# Minibinder edits against NhaX

The target is the bacterial stress response protein NhaX.

Target sequence: MMRTILLAADGSDPARRAAKWAGDLAAKYDAELVIAHVLVNRKIPEALRRMAEIEHLVEPQPRVRVEPAVGLQLAPVEDVDARLIALLGEKILQDAEMLAREQGAKRVRSLALEGEPAEALVACASQIDADLVVMGRRGLGELGALLLGSVSHKMIQLAPCPVLTVK

Starting binder sequence: HESEEEYEENFKLALELLEKLIEQFGADEPEELKARFKKYFEELGAEEFIEFLKSVLENDDGGNFNRMQQYARIRKNQ

Predicted starting complex, target first:
């Protein structure tokens, strides 16, 4: 009996379509929908950071040189990449929740996970006792020509329950 | 300090690179991305923006291309 559905969301268009499928299934089975996004700690290219500033997703940072012996008015440069990753993750989760609720899902909660995406998602699926994992067939950072993304491939092999991949 | 001719040549090159990225990696809303393209080109400057697009193509970096698309999409939803 389907009681808990895990949706893996990464903001890609397949993942957004997966959110609609997961929302519909959650509504039809009266299941809890848990939406998870894995925050991947990686360096953001300067051009992308500046584009985020242009789009007003983050505030422009003053250019500061952090020197070990200087502690006056200049704070150390914060981890802007981590803040941007977290901000986009929040938006990805909010968008996925909106899409799922539009399909009738009623019991929805969101989780931000850390670590290697497949390992984090497998651990999450086990911890929540998921009956089904729903995810996009490919995610961000994968070529459009690939039939199956690396994360979805690992989930099919390792998840403790059935996996539904959505094109 | 870019001349008018230099601007047009760089803009054409950047557009050609964008079209190649859309063809290679796909774009669900390519007109929305193109609508933001000119602003990125002007505010980053032609050199930096072209270098970014080339780097994405050369390194098969669809993830950074998709992040650029997501920034444009998130703005639309605000």
């Amino acid at each position: 009996m389907m009681r808990t559905i895990l949706l893996a969301a990464d903001g890609s268009d397949p993942a957004r379509r997966a959110a609609k499928w997961a929302g519909d299934l959650a509504a039809k089975y009266d299941a809890e929908l848990v939406i998870a996004h894995v925050l991947v700690n990686r360096k953001i290219p300067e051009a992308l950071r500046r584009m985020a500033e242009i789009e007003h997703l983050v505030e422009p940072q003053p250019r500061v040189r952090v020197e070990p012996a200087v502690g006056l008015q200049l704070a150390p440069v914060e981890d802007v990449d981590a803040r941007l990753i977290a901000l986009l993750g929040e938006k990805i989760l909010q968008d996925a929740e909106m899409l799922a609720r539009e399909q009738g899902a009623k019991r929805v909660r969101s989780l931000a996970l850390e670590g290697e995406p497949a390992e984090a998602l497998v651990a999450c699926a086990s911890q929540i006792d998921a009956d089904l994992v729903v995810m996009g067939r490919r995610g961000l950072g994968e070529l459009g020509a690939l039939l199956l993304g690396s994360v979805s491939h690992k989930m099919i092999q390792l998840a403790p329950c059935p996996v539904l991949t959505v094109k | 300090h870019e001349s008018e001719e230099e601007y047009e040549e760089n803009f054409k090159l950047a557009l050609e690179l964008l079209e190649k990225l859309i063809e290679q990696f796909g774009a669900d809303e390519p007109e929305e991305l193109k609508a933001r393209f000119k602003k990125y080109f002007e505010e980053l400057g032609a050199e930096e923006f072209i270098e970014f697009l080339k780097s994405v193509l050369e390194n098969d970096d669809g993830g950074n291309f998709n992040r650029m698309q997501q920034y444009a999409r998130i703005r639309k939803n605000q």

All structures and outcomes here are model predictions, and none has been tested experimentally.

## N64E

True or false: the N64E mutant is predicted to bind less tightly than the parent sequence. False; predicted binding is roughly equal. In the binder's fourth helix, Asn64 rests against target Pro45 and Leu48. Glutamate keeps those contacts and adds a salt bridge to target Arg42, but the cost of shedding water may offset the attraction. The edit is not kept.

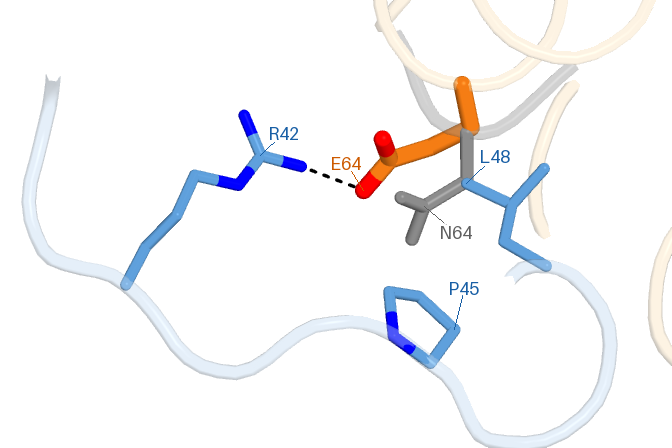
N64E beside target Arg42, Pro45 and Leu48, with the old side chain gray, the new one orange and target residues blue. Dashes in these pictures mark polar contacts in a single prediction; the description keeps to bonds found in a majority of the models.

## Y40F and G62F

Would Y40F with G62F help or hurt the predicted interaction? Hurt. Binder Tyr40, in the second helix, lies against target Met51, Ile54 and Glu55 and hydrogen-bonds to Glu55. Phenylalanine lacks its hydroxyl, while G62F adds bulk where the binder has no steady target contact. The mutant cannot be placed reliably, and either edit could be responsible. Both are dropped.

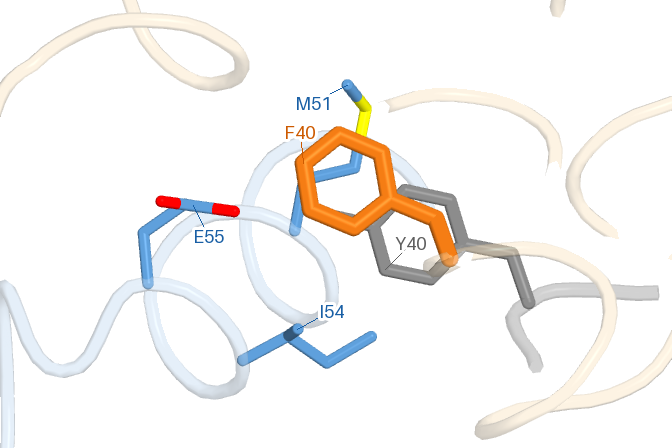
Y40F with target Met51, Ile54 and Glu55.

## Y40Q

Does Y40Q improve predicted binding? No, it makes it far worse, and no dependable bound structure emerges. Glutamine can hydrogen-bond, but it lacks the broad ring that covers target Met51 and Ile54. This suggests that a polar group alone is not enough at binder position 40. Tyrosine stays.

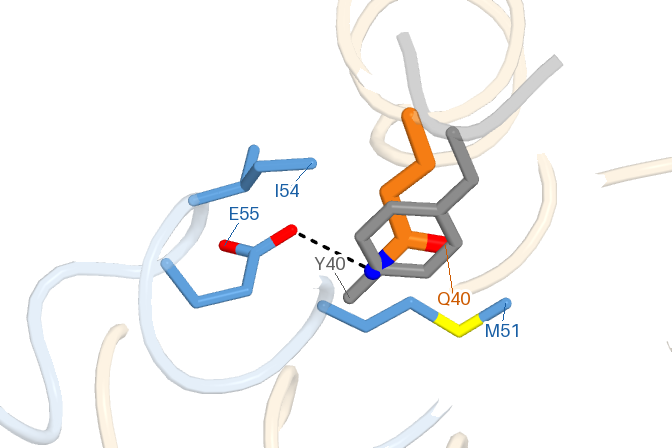
Y40Q with target Met51, Ile54 and Glu55.

## F25Q, G63Y and Q70H

Do F25Q, G63Y and Q70H strengthen the binder's modelled hold? No, predicted binding gets weaker. Binder Gln25 still touches target Leu143, and the new Tyr63 reaches target Arg42, Leu140 and Gly141. However, binder Gln70's hydrogen bond to the target's Gly11 backbone disappears, with histidine leaning on target Leu88 instead. Binder Asp28 also loses its salt bridge to target Arg17. These polar losses may outweigh the added packing, and the set is discarded.

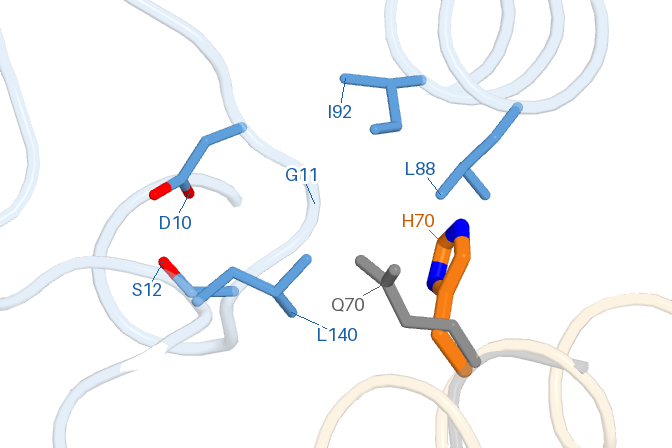
Q70H with target Asp10, Gly11, Ser12, Leu88, Ile92 and Leu140.

## R36H, Y40R and Y71K

True or false: the R36H, Y40R and Y71K mutant is predicted to bind less tightly. True, far less tightly in the model, with no reliable placement. In the parent sequence, Arg36 pairs with target Glu55, and Tyr71 sits among target Leu48, Met51, Ala52, Leu57 and Leu88. Trading both tyrosines for charged chains probably suits this greasy surface poorly, and histidine is a shorter, usually neutral substitute for arginine. None of the edits is kept.

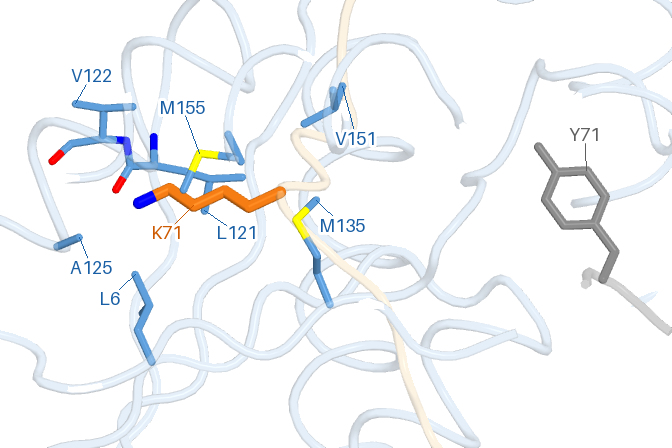
Y71K, overlaid on the earlier design's pose, with target residues including Leu121, Val122, Met135 and Met155.

## F25V, Y40F and E48L

Would F25V, Y40F and E48L help or hurt the predicted interaction? Hurt, badly. The edits shrink the side chain touching target Leu143, remove the hydroxyl near target Glu55, and eliminate the charge that pairs binder Glu48 with target Arg50. The mutant's bound arrangement is too uncertain to show which loss matters most. The parent sequence stands.

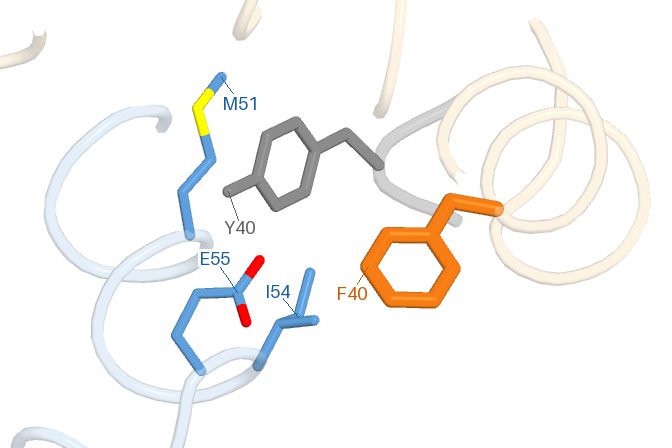
Y40F, overlaid on the earlier design's pose, with target Met51, Ile54 and Glu55.

## L44Y, Q70T and Y71H

Do L44Y, Q70T and Y71H improve predicted binding? No, they make it much worse, leaving no trustworthy bound structure. Binder Leu44 nestles against target Ala47, Arg50, Met51 and Ile54, where tyrosine may be too bulky. Threonine may fall short of the target's Gly11 backbone, and histidine brings polarity to the hydrophobic patch under binder Tyr71. These explanations cannot be separated, and the edits are dropped.

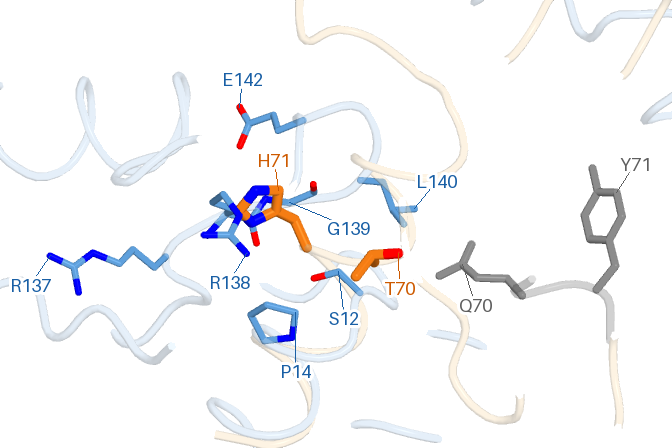
Y71H and Q70T, overlaid on the earlier design's pose, with target residues including Ser12, Pro14, Arg138 and Leu140.

## D60F and R75N

Do D60F and R75N strengthen the modelled hold on the target? No, predicted binding gets far weaker, and the mutant's position is uncertain. Binder Asp60, in a loop, only grazes target Leu143, whereas binder Arg75 forms a salt bridge with target Glu55. Losing that bridge could be costly, as could exposing a phenylalanine on the loop. Neither edit is retained.

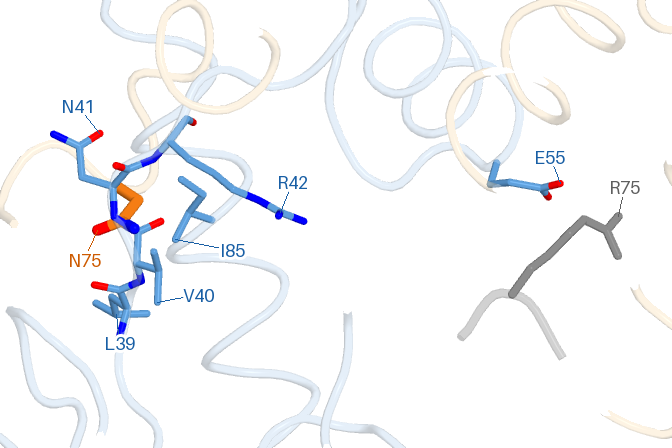
R75N, overlaid on the earlier design's pose, with target residues including Arg42, Glu55 and Ile85.

## F25R and E43G

True or false: the F25R and E43G mutant is predicted to bind less tightly. False; computed binding is about the same. Binder Arg25 only brushes target Leu143, where phenylalanine rested. Binder Gly43 gives up contact with target Ile54 but keeps the backbone hydrogen bond to target Arg50, which needs no side chain. Binder Arg75's bridge to target Glu55 also lapses, so these lost contacts seem dispensable here. The parent sequence is unchanged.

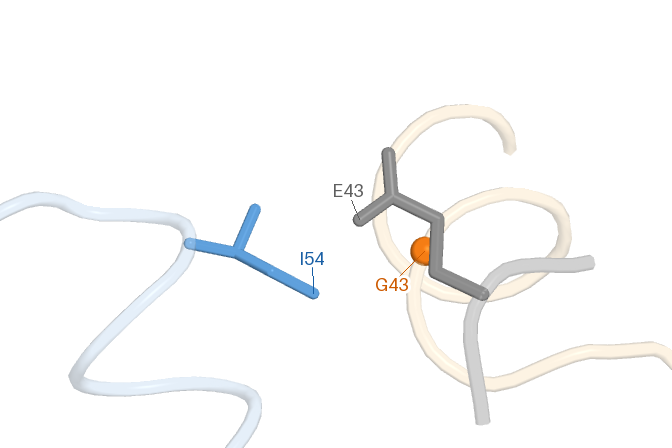
E43G with target Ile54.

## Y40W

Would Y40W help or hurt the predicted interaction? Help. Like tyrosine, tryptophan covers target Met51, Ile54 and Glu55 and hydrogen-bonds to Glu55. Its larger ring probably buries more surface while still offering a donor, the combination glutamine lacks. Elsewhere, a few packing contacts go, while binder Asp28 and Tyr71 gain hydrogen bonds to target Asp13 and Leu48, respectively. This mutant becomes the parent sequence.

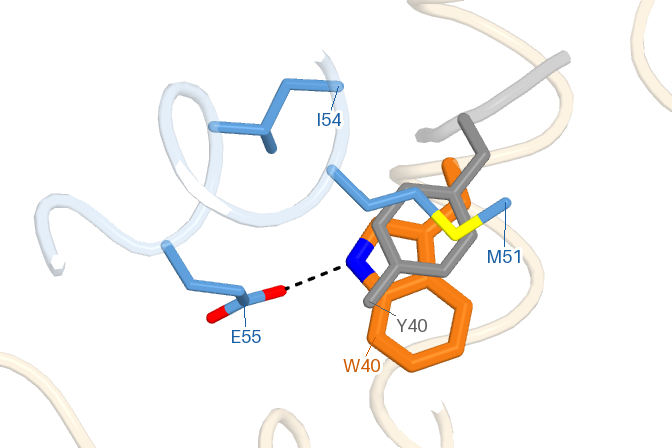
Y40W with target Met51, Ile54 and Glu55.

## N64S and R67M

Do N64S and R67M improve predicted binding? Yes. Binder Arg67 holds a positive charge close to target Arg42. Methionine removes that repulsion and extends the contact from target Leu48 and Leu88 to Ile44 and Leu84. Binder Ser64 trades asparagine's contacts with target Pro45 and Leu48 for a hydrogen bond to Arg42. Either edit could contribute, and both are carried forward.

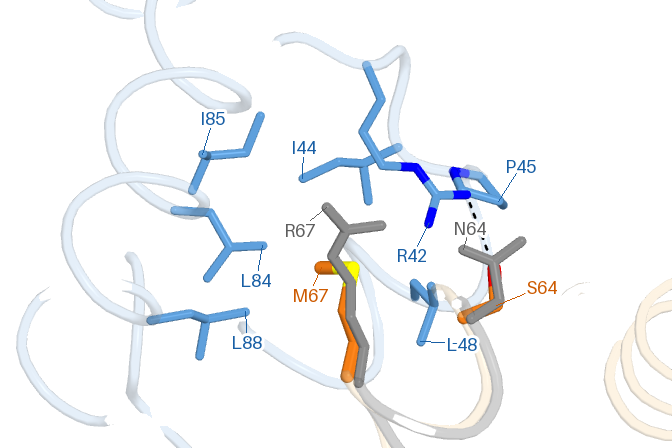
R67M and N64S with target Arg42, Ile44, Pro45, Leu48, Leu84, Ile85 and Leu88.

## G26D

Does G26D strengthen the modelled hold on the target? Yes, it strengthens predicted binding. Binder position 26, in the loop after the first helix, only skims target Asp13 before and after the edit, so its own contacts do not explain the gain. Binder Gln69 acquires a hydrogen bond to that aspartate, hinting at an indirect effect. Asp26 joins the parent sequence.

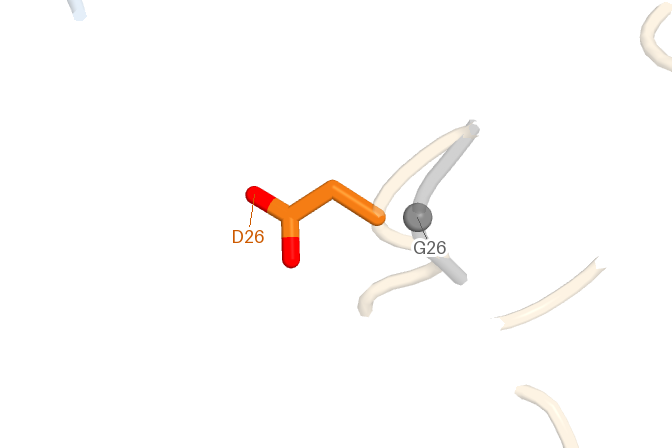
G26D, with no target residue close enough to be drawn.

## W40F, R73E and R75V

True or false: the W40F, R73E and R75V mutant is predicted to bind less tightly. True, by a wide computed margin. Binder Phe40 keeps tryptophan's packing partners but loses the hydrogen bond to target Glu55, and binder Val75 cannot form a salt bridge there. R73E ends both a salt bridge to target Asp13 and a hydrogen bond to the target's Gly11 backbone. Together these losses probably outweigh any relief from repulsion by target Arg16. The set is discarded.

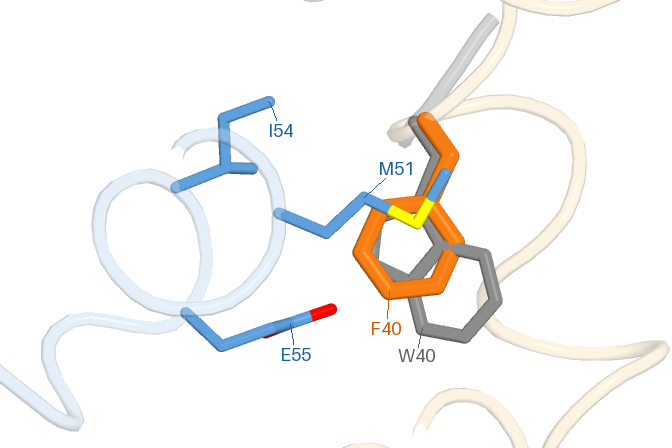
W40F with target Met51, Ile54 and Glu55.

## L13E, G62A and Y71L

Would L13E, G62A and Y71L help or hurt the predicted interaction? Help. Binder Leu71 keeps tyrosine's contacts with target Met51, Ala52 and Leu88, but gives up Leu48, Leu57 and Leu84, including the backbone hydrogen bond to Leu48. Binder Glu13 and Ala62 have no steady target contact, though both might stabilize their helices. Meanwhile, binder Gln24 and Phe25 engage target Arg138, and binder Asp26 meets target Pro14. The gain may reflect this reseating, but no single edit can be credited. All three are kept.

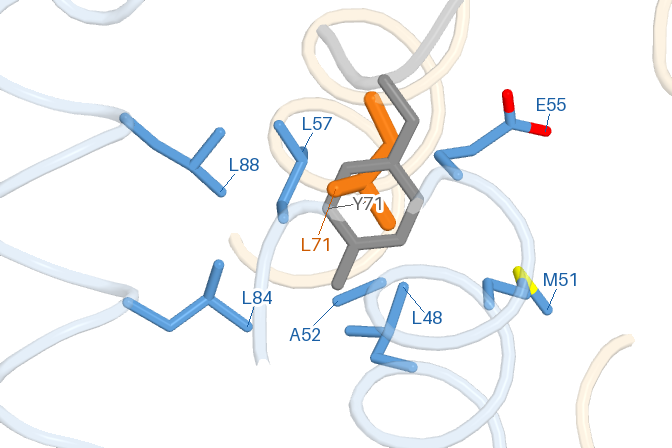
Y71L with target Leu48, Met51, Ala52, Glu55, Leu57, Leu84 and Leu88.

## D26G

Does D26G improve predicted binding? No, it makes it far worse. In the parent sequence, Asp26 now lies against target Pro14 and Arg138 and hydrogen-bonds to the target's Gly139 backbone. Glycine makes no lasting contact. Binder Gln24 and Phe25 also let go of Arg138, and binder Glu29 loses its salt bridge to target Arg16. Along with the earlier G26D result, this suggests that aspartate steadies the whole loop, so it stays.

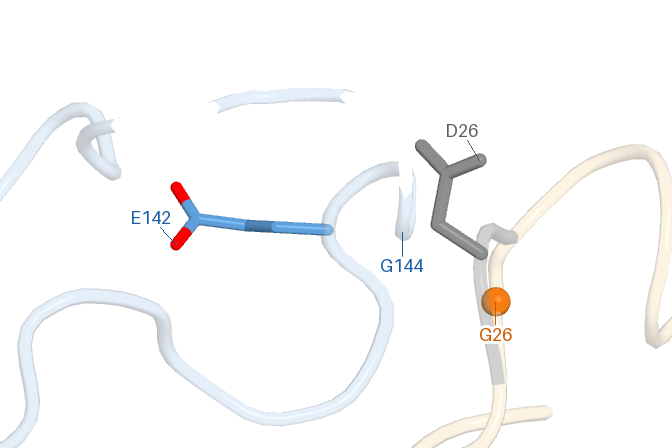
D26G, with the old binder overlaid on the new pose, and target Glu142 and Gly144.

## M67I

Does M67I strengthen the modelled hold on the target? No, predicted binding gets weaker. Isoleucine still touches target Leu48 and Leu88 but misses Ile44, and binder Leu71 loses contact with Leu88. Both side chains are hydrophobic, so methionine's advantage probably lies in its longer, unbranched shape. Met67 remains.

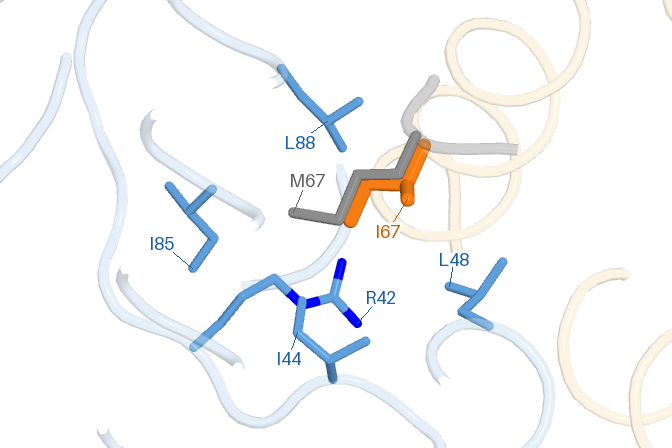
M67I with target Arg42, Ile44, Leu48, Ile85 and Leu88.

## D28S and D60Q

True or false: the D28S and D60Q mutant is predicted to bind less tightly. True; the computed loss is large. Binder Ser28 hydrogen-bonds to target Asp13 without aspartate's repulsion, but gives up the salt bridge to target Arg17. Binder Asp60 now pairs with target Arg138, and glutamine loses that bridge too. Binder Asp26 also slips off target Pro14 and Gly139. Either lost charge could matter, and both aspartates are retained.

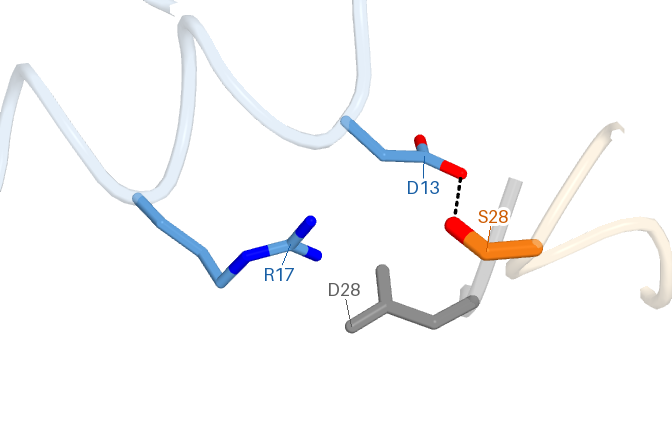
D28S with target Asp13 and Arg17.

## E48W and F52M

Would E48W and F52M help or hurt the predicted interaction? Hurt, considerably. Both sit in the binder's third helix. Trp48 exchanges the salt bridge to target Arg50 for contact with target Glu46 and Ala47. Binder Phe52 spans target Pro45, Ala47, Leu48 and Met51, whereas methionine touches only Ala47. Lost charge pairing and thinner hydrophobic cover are both plausible causes, and neither edit is kept.

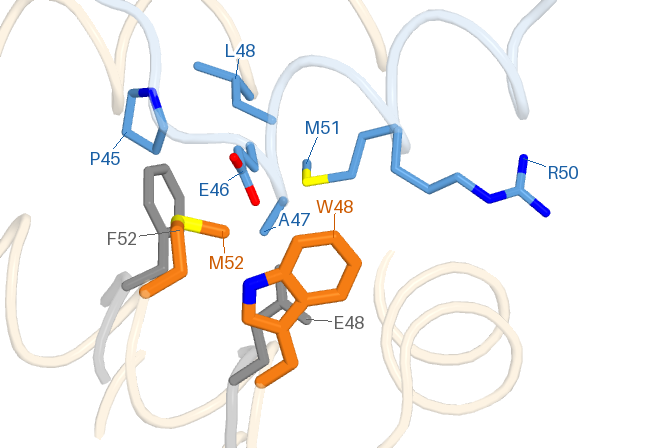
F52M and E48W with target Pro45, Glu46, Ala47, Leu48, Arg50 and Met51.

## What NhaX wants from a binder

The best design carries L13E, G26D, Y40W, G62A, N64S, R67M and Y71L. It is predicted to bind far better than the starting binder, with a confidently modelled interface.

Final binder sequence: HESEEEYEENFKEALELLEKLIEQFDADEPEELKARFKKWFEELGAEEFIEFLKSVLENDDAGSFNMMQQLARIRKNQ

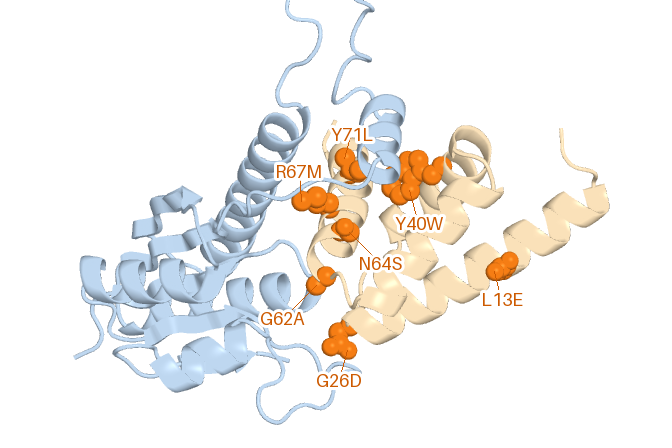
The whole final complex, with the target pale blue, the binder pale orange and side chains that differ from the start as orange spheres.

The predictions favor hydrophobic cover over target Leu48, Met51, Ile54 and Leu88, supplied by binder Trp40, Leu44, Phe49, Phe52, Met67, Met68 and Leu71. Position 40 does best with a large aromatic ring that can also donate a hydrogen bond to target Glu55. Position 67 prefers flexible methionine to branched isoleucine, while position 71 accepts leucine or tyrosine.

Around that core, the models favor complementary polar groups. Single edits support binder Asp26, beside target Pro14, Arg138 and Gly139. Evidence from combined edits also supports keeping binder Asp28, Glu48 and Asp60 opposite target Arg17, Arg50 and Arg138, respectively. The same holds for binder Arg73 at target Asp13, binder Arg36 and Arg75 at target Glu55, and binder Gln70 at the target's Gly11 backbone.

The predictions argue against glutamine at binder position 40 and glycine at 26. More tentatively, they disfavor phenylalanine at 40, charged or polar replacements in the hydrophobic core, a positive charge beside target Arg42, and removing several salt bridges at once.